The target was a putative nucleotidyltransferase from Cytophagales.

Target sequence: MMYGLAPADLEAITAVLRLFPEVEEALLFGSRAMGNYGPGSEIDLAIKGAALTFDQYLTLLVKLEELDGLHTIDAVHYETIKNADLRDRIRRVGVRIYSQPEKIKPHL

Starting nanobody, numbered sequentially along the chain: DVQLQASGGGSVQAGGSLRLSCVASQNINDYFLLGWYRQVPGSQRERVALIAGDIIRYAGSVEGRFTISRDNAKNSIYLQMNNLKPEDSAVYYCRANRGGSYWGQGTQVTVSS

Predicted complex (target, then binder):
């Protein structure tokens, strides 16, 4: 278990995120990222992607909520956060759980 | 901060109906996702119904029996629960999401056979 999440749970979340090419990264934050979660703790995600539209974000929220067997997911669109304290907390404690597949360059 | 107050719970016999209400302290049009969740002690919180924009979804166990709705004039969301079963007994929580999640304090529903 990583951050109180089974590998299958992380896989299910990332499978949804992959449906949206506009999502560049996702960060886990809140109690799970800090290690002070309880059995009923929700999953707090920061979704990074400047090109993600509001309608795409709503569709993403619904798909995440439809995942069976998971805790409640609270996903925020990072680039639209107006609360500076929340943005700063995500930067300080956020743990990256997803990124766009990167092209691997040979290092010669 | 947003405050949510849930009410309308109670005791009812199987086959009965209840209507839950959740009043928000701010305009509910400002929220991206509104929903109802339930929890039995010792279990994880279960999603029951949600509204996100024009999208409405239900848990399979309640589909056809429960209806989520909103009343923007009263800053409220509702859960109409028909044909209640003993397995619907739980504390019901409302949730509102706007760049962060806000939870009501819960209202108990008890369905006796």
């Amino acid at each position: 278990m990583m951050y109180g999440l089974a590998p299958a749970d992380l896989e299910a979340i990332t499978a949804v995120l992959r449906l949206f090419p506009e999502v560049e990264e996702a960060l886990l934050f809140g109690s799970r990222a800090m290690g002070n979660y309880g059995p009923g703790s929700e999953i707090d995600l920061a979704i990074k992607g400047a090109a993600l539209t509001f309608d795409q974000y709503l569709t993403l929220l619904v798909k995440l909520e439809e995942l069976d067997g998971l805790h409640t997911i609270d996903a925020v669109h990072y680039e639209t956060i107006k609360n500076a304290d929340l943005r700063d907390r995500i930067r300080r404690v956020g743990v990256r759980i997803y990124s766009q597949p990167e092209k691997i360059k040979p290092h010669l | 901060d947003v405050q949510l107050q849930a009410s309308g719970g109670g005791s009812v016999q199987a086959g009965g109906s209840l209507r839950l209400s959740c009043v928000a302290s701010q305009n509910i049009n400002d929220y991206f996702l509104l929903g109802w969740y339930r929890q039995v002690p010792g279990s994880q919180r279960e999603r029951v119904a949600l509204i996100a924009g024009d999208i409405i979804r239900y848990a399979g166990s309640v589909e056809g029996r429960f209806t989520i709705s909103r009343d923007n004039a009263k800053n409220s969301i509702y859960l109409q629960m028909n044909n209640l079963k003993p397995e619907d007994s739980a504390v019901y929580y409302c949730r509102a999401n706007r760049g962060g999640s806000y939870w009501g304090q819960g209202t108990q529903v008890t369905v006796s056979s």

All structures and outcomes here were computed, and none was measured.

Round 1 flagged Gly99Phe/Gly100Gln as a predicted affinity gain. In the binder's CDR3, Gly99 had only grazed target Val76, whereas the phenylalanine settled against Val76, Ile81 and Leu86. Gln100 merely brushed target Asp74, and binder Trp103 lost its hydrogen bond to target Glu42. Covering the hydrophobic patch was the likely benefit, although the edits were not separated. The pair became the template.

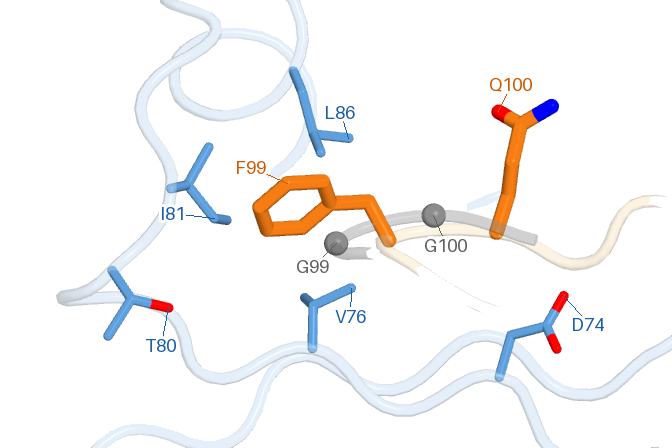
Gly99Phe/Gly100Gln near target Asp74, Val76, Ile81 and Leu86, with old side chains gray, new ones orange and target residues blue. Each close-up shows one of several predicted models, with close polar atoms joined by dashes; the discussion ignores those that don't recur across predictions.

In round 2, Phe99Asn sharply compromised predicted affinity. The asparagine still touched target Val76 and formed hydrogen bonds with Tyr57 and Thr80, but let go of Ile81 and Leu86. Binder Phe32 and Asn97 also lost their contacts. New polar bonds apparently could not replace a large nonpolar ring, and the template kept Phe99.

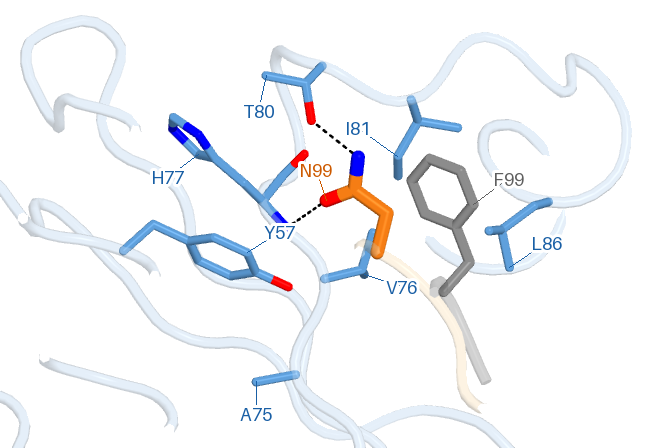
Phe99Asn with target Tyr57, Val76, Thr80, Ile81 and Leu86.

The outcome of Phe32Arg/Leu33Gly in round 3 was a large loss of predicted binding. In CDR1, Phe32 had rested on target Phe54 and Tyr57, and Leu33 on Glu65. The variant had no reliable placement on the target. Either putting a charge beside the aromatic rings or removing the leucine side chain could have been responsible, and both edits were dropped.

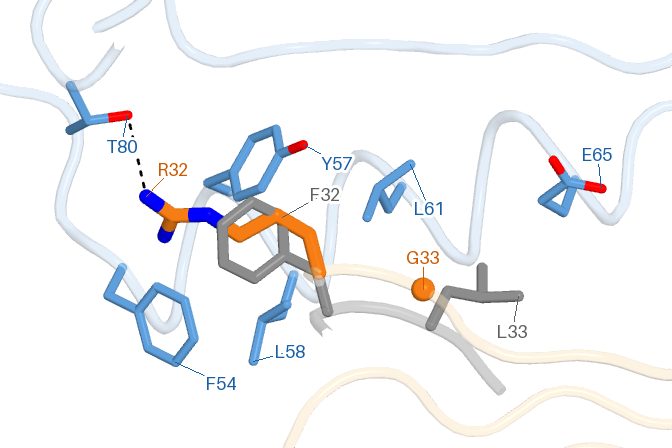
Phe32Arg/Leu33Gly with target Phe54, Tyr57, Leu61 and Glu65.

In round 4, Ala52Thr/Ser101Arg made predicted binding much weaker and was discarded. Binder Ala52, in CDR2, had lightly touched target Leu58 and Val62, while Ser101 had held target Asp74 through both backbone and side-chain hydrogen bonds. No dependable complex emerged. Arginine complemented the aspartate in charge but may have been too long, or the threonine may have crowded the helix.

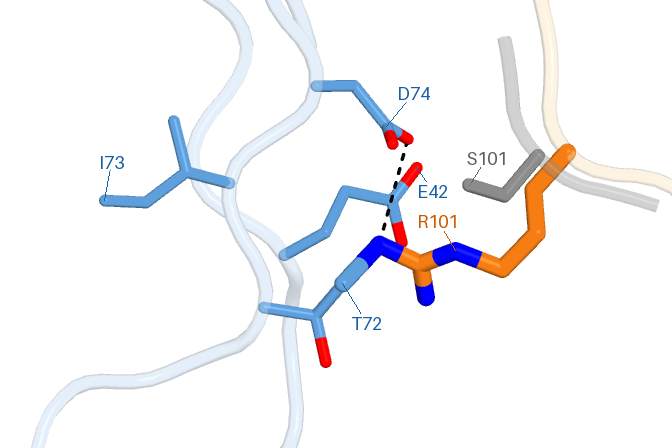
Ser101Arg with target Glu42, Thr72, Ile73 and Asp74.

Round 5 flagged Ile55His/Arg95Thr for a large predicted affinity loss. Ile55 in CDR2 had lain against target Val62. Arg95 in CDR3 had formed salt bridges with target Glu65 and Asp74 and a hydrogen bond to the Ile73 backbone. The variant's binding mode was uncertain, but a short, neutral threonine could hardly have spanned those partners. The template stood.

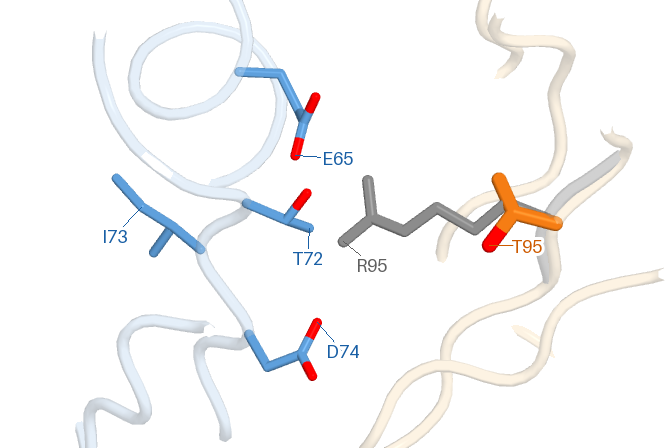
Arg95Thr, overlaid on the template's pose, with target Glu65, Thr72, Ile73 and Asp74.

In round 6, Arg95Ser/Ser101Asn severely reduced predicted affinity and was set aside. Both original side chains had bonded to target Asp74, so the edits disturbed that residue's two partners together. With no trustworthy structure, their shares could not be judged, though losing the arginine's charge was again a plausible cause.

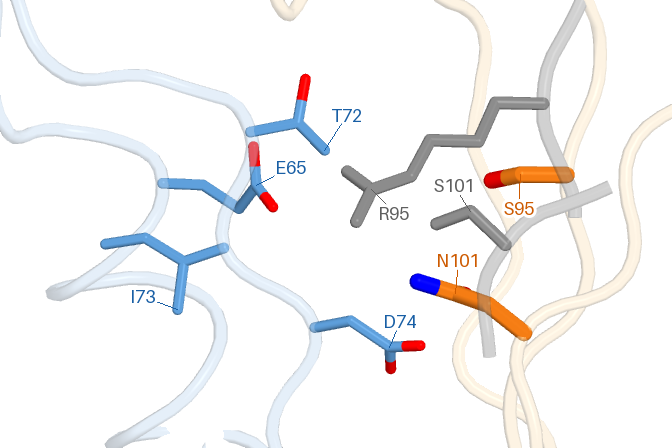
Arg95Ser/Ser101Asn with target Glu65, Thr72, Ile73 and Asp74.

The outcome of Asn97Met in round 7 was a gain in predicted binding. This CDR3 position exchanged a hydrogen bond to target Asp74 for packing against Leu61 on the target helix. Asp74 already had binder Arg95 and Ser101 as partners, so a flexible nonpolar side chain was probably more useful than another polar one. Met97 joined the template.

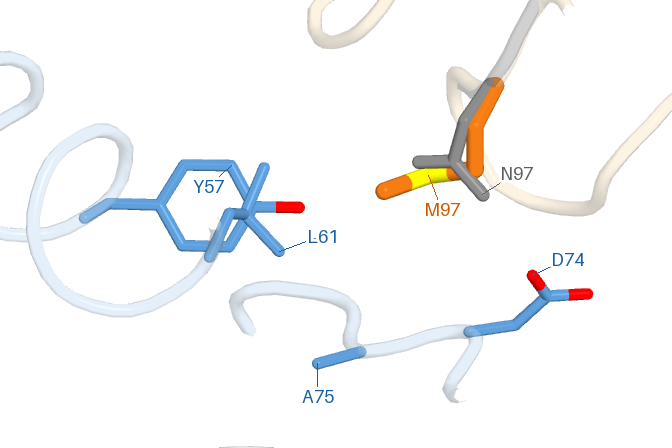
Asn97Met with target Tyr57, Leu61, Asp74 and Ala75.

In round 8, Ile55Lys/Arg57Lys left predicted binding about the same. Binder Lys55 preserved the isoleucine's contacts with target Leu58 and Val62, adding Thr59 and a salt bridge to target Asp55. However, binder Lys57 lay against Val62 without the arginine's salt bridge to Glu66, and binder Asp54 came close to the like-charged target Asp55. These effects may have cancelled, and the pair was not adopted.

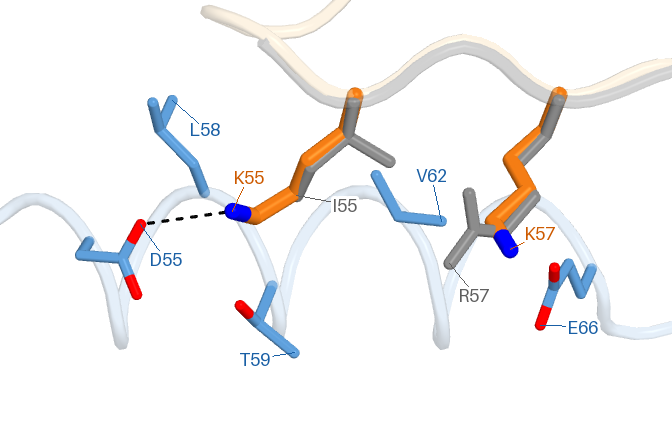
Ile55Lys/Arg57Lys with target Asp55, Leu58, Thr59, Val62 and Glu66.

Round 9 flagged Arg95Phe as a large predicted affinity loss, this time with the position edited alone. Phenylalanine offered bulk but no charge for target Glu65 and Asp74, and no side-chain donor for the Ile73 backbone. The complex could not be modelled with confidence, and Arg95 stayed.

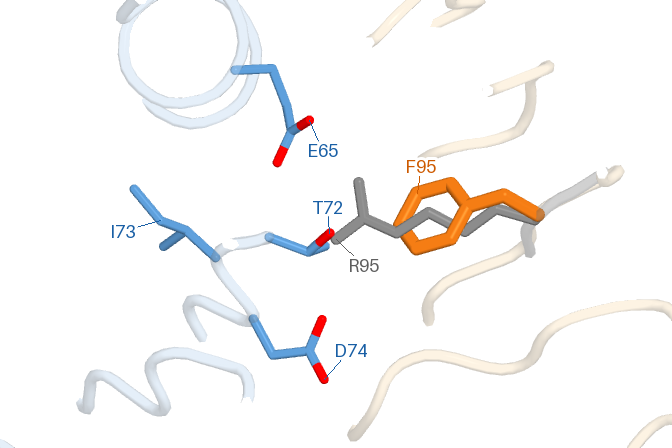
Arg95Phe, overlaid on the template's pose, with target Glu65, Thr72, Ile73 and Asp74.

In round 10, Arg95Tyr also badly compromised predicted affinity, leaving no credible pose. Its hydroxyl could donate a hydrogen bond but could not replace two salt bridges. Small polar and large aromatic replacements had now fared alike, suggesting that the site needed arginine's charge and reach. The template was unchanged.

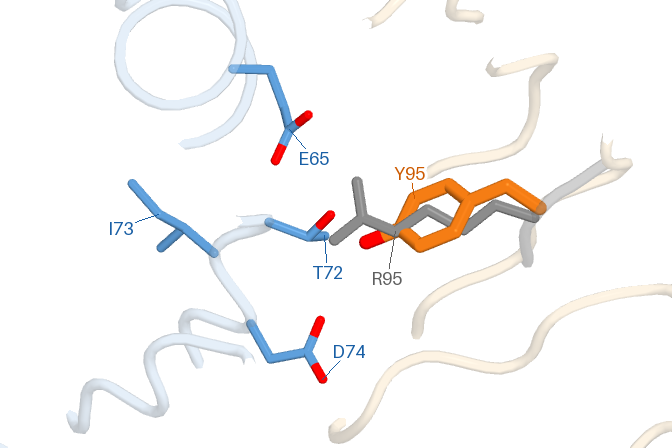
Arg95Tyr, overlaid on the template's pose, with target Glu65, Thr72, Ile73 and Asp74.

The outcome of Phe32Arg/Arg57Val in round 11 was a loss of predicted binding, and neither edit was kept. Binder Arg32 still lay on target Phe54 and Tyr57 and also reached Leu58 and Leu61, bringing charge onto a largely nonpolar surface. Binder Val57 gave up the salt bridge to target Glu66, and Phe99 slipped off target Ile81. Any of these could have contributed. Since Arg32 allowed a defined pose here, Leu33Gly became the stronger suspect in round 3.

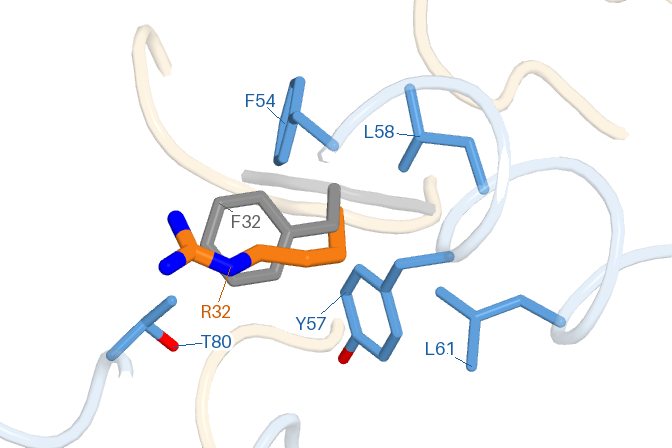
Phe32Arg with target Phe54, Tyr57, Leu58 and Leu61.

In round 12, Leu33Val/Ser101His made predicted binding far weaker, with no convincing arrangement of the two proteins. Binder Leu33 had packed against target Leu61, which the shorter valine may not have reached. Histidine, meanwhile, may have been too bulky to copy the serine's hold on target Asp74. The template retained both original residues.

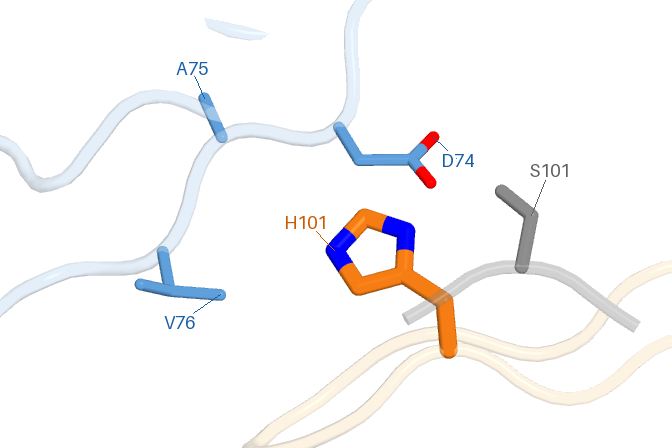
Ser101His with target Asp74, Ala75 and Val76.

Round 13 flagged Phe32Asp/Leu50Ile as a predicted affinity gain. Binder Asp32 kept the contact with target Tyr57 but lost Phe54. In CDR2, Ile50 added target Val62 to the leucine's contact with Glu65, and binder Leu33 also came to rest on Glu65. A closer fit along the helix may have helped, but the contacts showed no benefit from the aspartate itself, and neither edit was tested alone. Both entered the template.

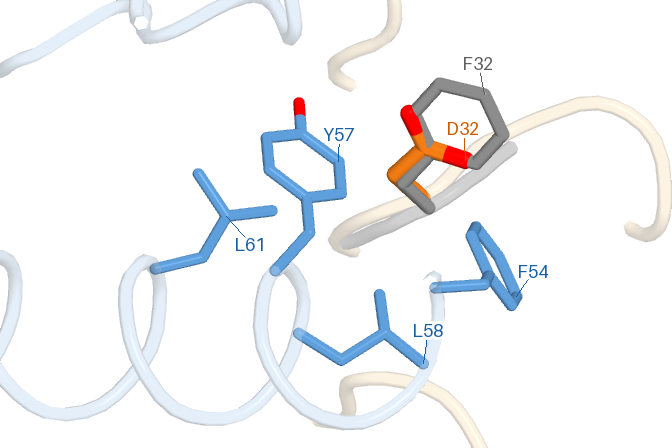
Phe32Asp with target Phe54, Tyr57, Leu58 and Leu61.

In round 14, Ile50Glu/Ala52Tyr cut predicted affinity steeply and was rejected. Binder Ile50 had sat against target Val62 and Glu65, and Ala52 against Leu58. The variant could not be placed reliably. Repulsion between the new glutamate and target Glu65 was one likely cause, and a tyrosine forced into an alanine's space was another.

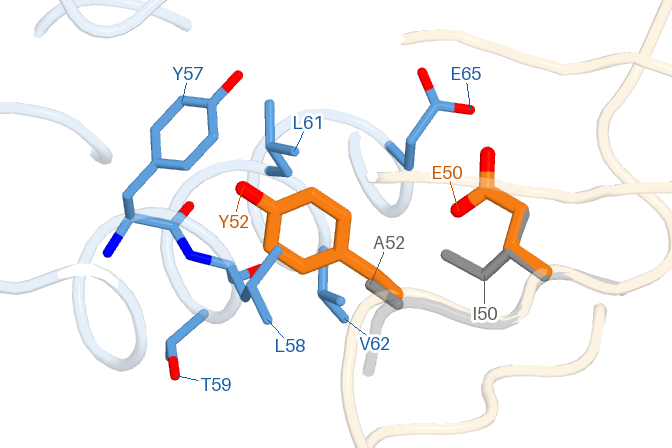
Ile50Glu/Ala52Tyr, overlaid on the template's pose, with target Leu58, Val62 and Glu65.

The outcome of Asp32Ile/Ser101Asn in round 15 was a large loss of predicted binding. Binder Ile32 touched target Tyr57 as the aspartate had. Asn101 bonded to target Glu42 and only leaned on Asp74, losing both of the serine's hydrogen bonds. Binder Arg95 also lost its salt bridge to Asp74, while Leu33 and Ala52 parted from target Leu61 and Leu58. The disruption around Asp74 pointed toward Ser101Asn without proving it, and the template held.

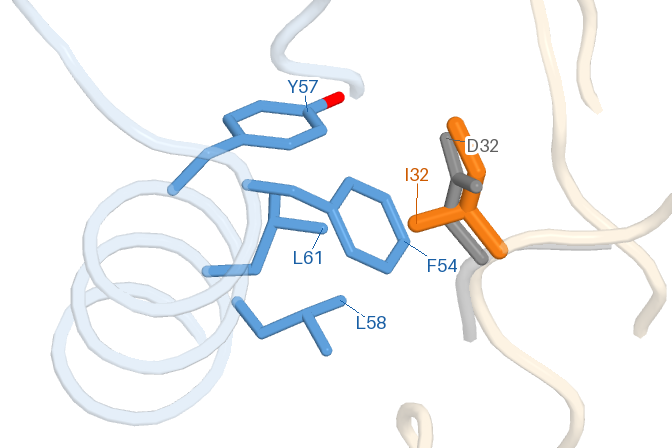
Asp32Ile with target Phe54, Tyr57, Leu58 and Leu61.

In round 16, Asp32Gly/Phe99Val made predicted binding weaker and was not kept. Binder Gly32 lost target Tyr57 and only skimmed Leu58 and Leu61. Val99 reached target Val76 but, like the earlier asparagine, missed Ile81 and Leu86. This suggested that size mattered there as well as hydrophobicity, although the glycine may have shared the cost.

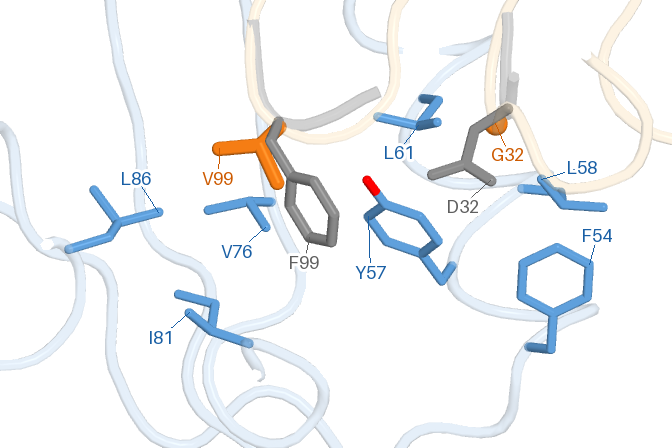
Asp32Gly/Phe99Val with target Tyr57, Leu58, Leu61, Val76, Ile81 and Leu86.

The best design was the round 13 template, carrying Phe32Asp/Leu50Ile/Asn97Met/Gly99Phe/Gly100Gln. Its predicted binding was far better than that of the starting nanobody, and its interface was modelled with confidence.

Final sequence: DVQLQASGGGSVQAGGSLRLSCVASQNINDYDLLGWYRQVPGSQRERVAIIAGDIIRYAGSVEGRFTISRDNAKNSIYLQMNNLKPEDSAVYYCRAMRFQSYWGQGTQVTVSS

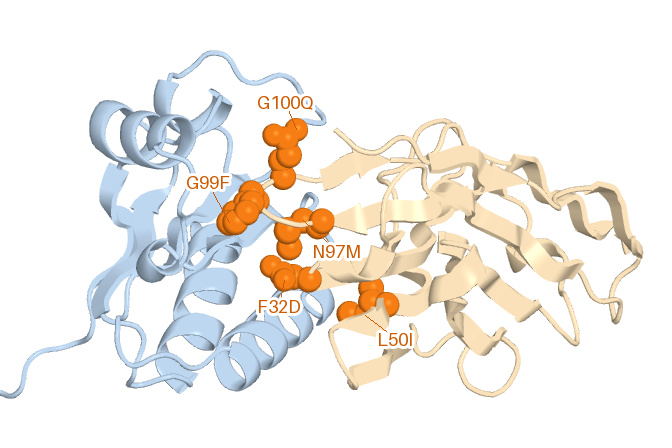
The whole final complex, with the target pale blue, the binder pale orange and side chains that differ from the start as orange spheres.

The predictions favored a polar anchor flanked by nonpolar packing. Binder Arg95 bridged target Glu65 and Asp74, and small Ser101 secured Asp74, although its replacements were only tested alongside other edits. A large hydrophobic side chain at binder position 99 suited target Val76, Ile81 and Leu86. Along the helix, target Leu58, Leu61 and Val62 were best served by binder Leu33, Ile50, Met97 and a small Ala52. Binder Tyr37, Arg47 and Arg57, never edited singly, supplied polar partners for target Glu65, Asp68 and Glu66, while position 32 showed no clear chemical preference. The predictions argued against neutral residues at binder position 95 and small or polar ones at 99, and, less firmly, against enlarging 52 or 101, shortening 33, or placing an acid at 50 beside target Glu65.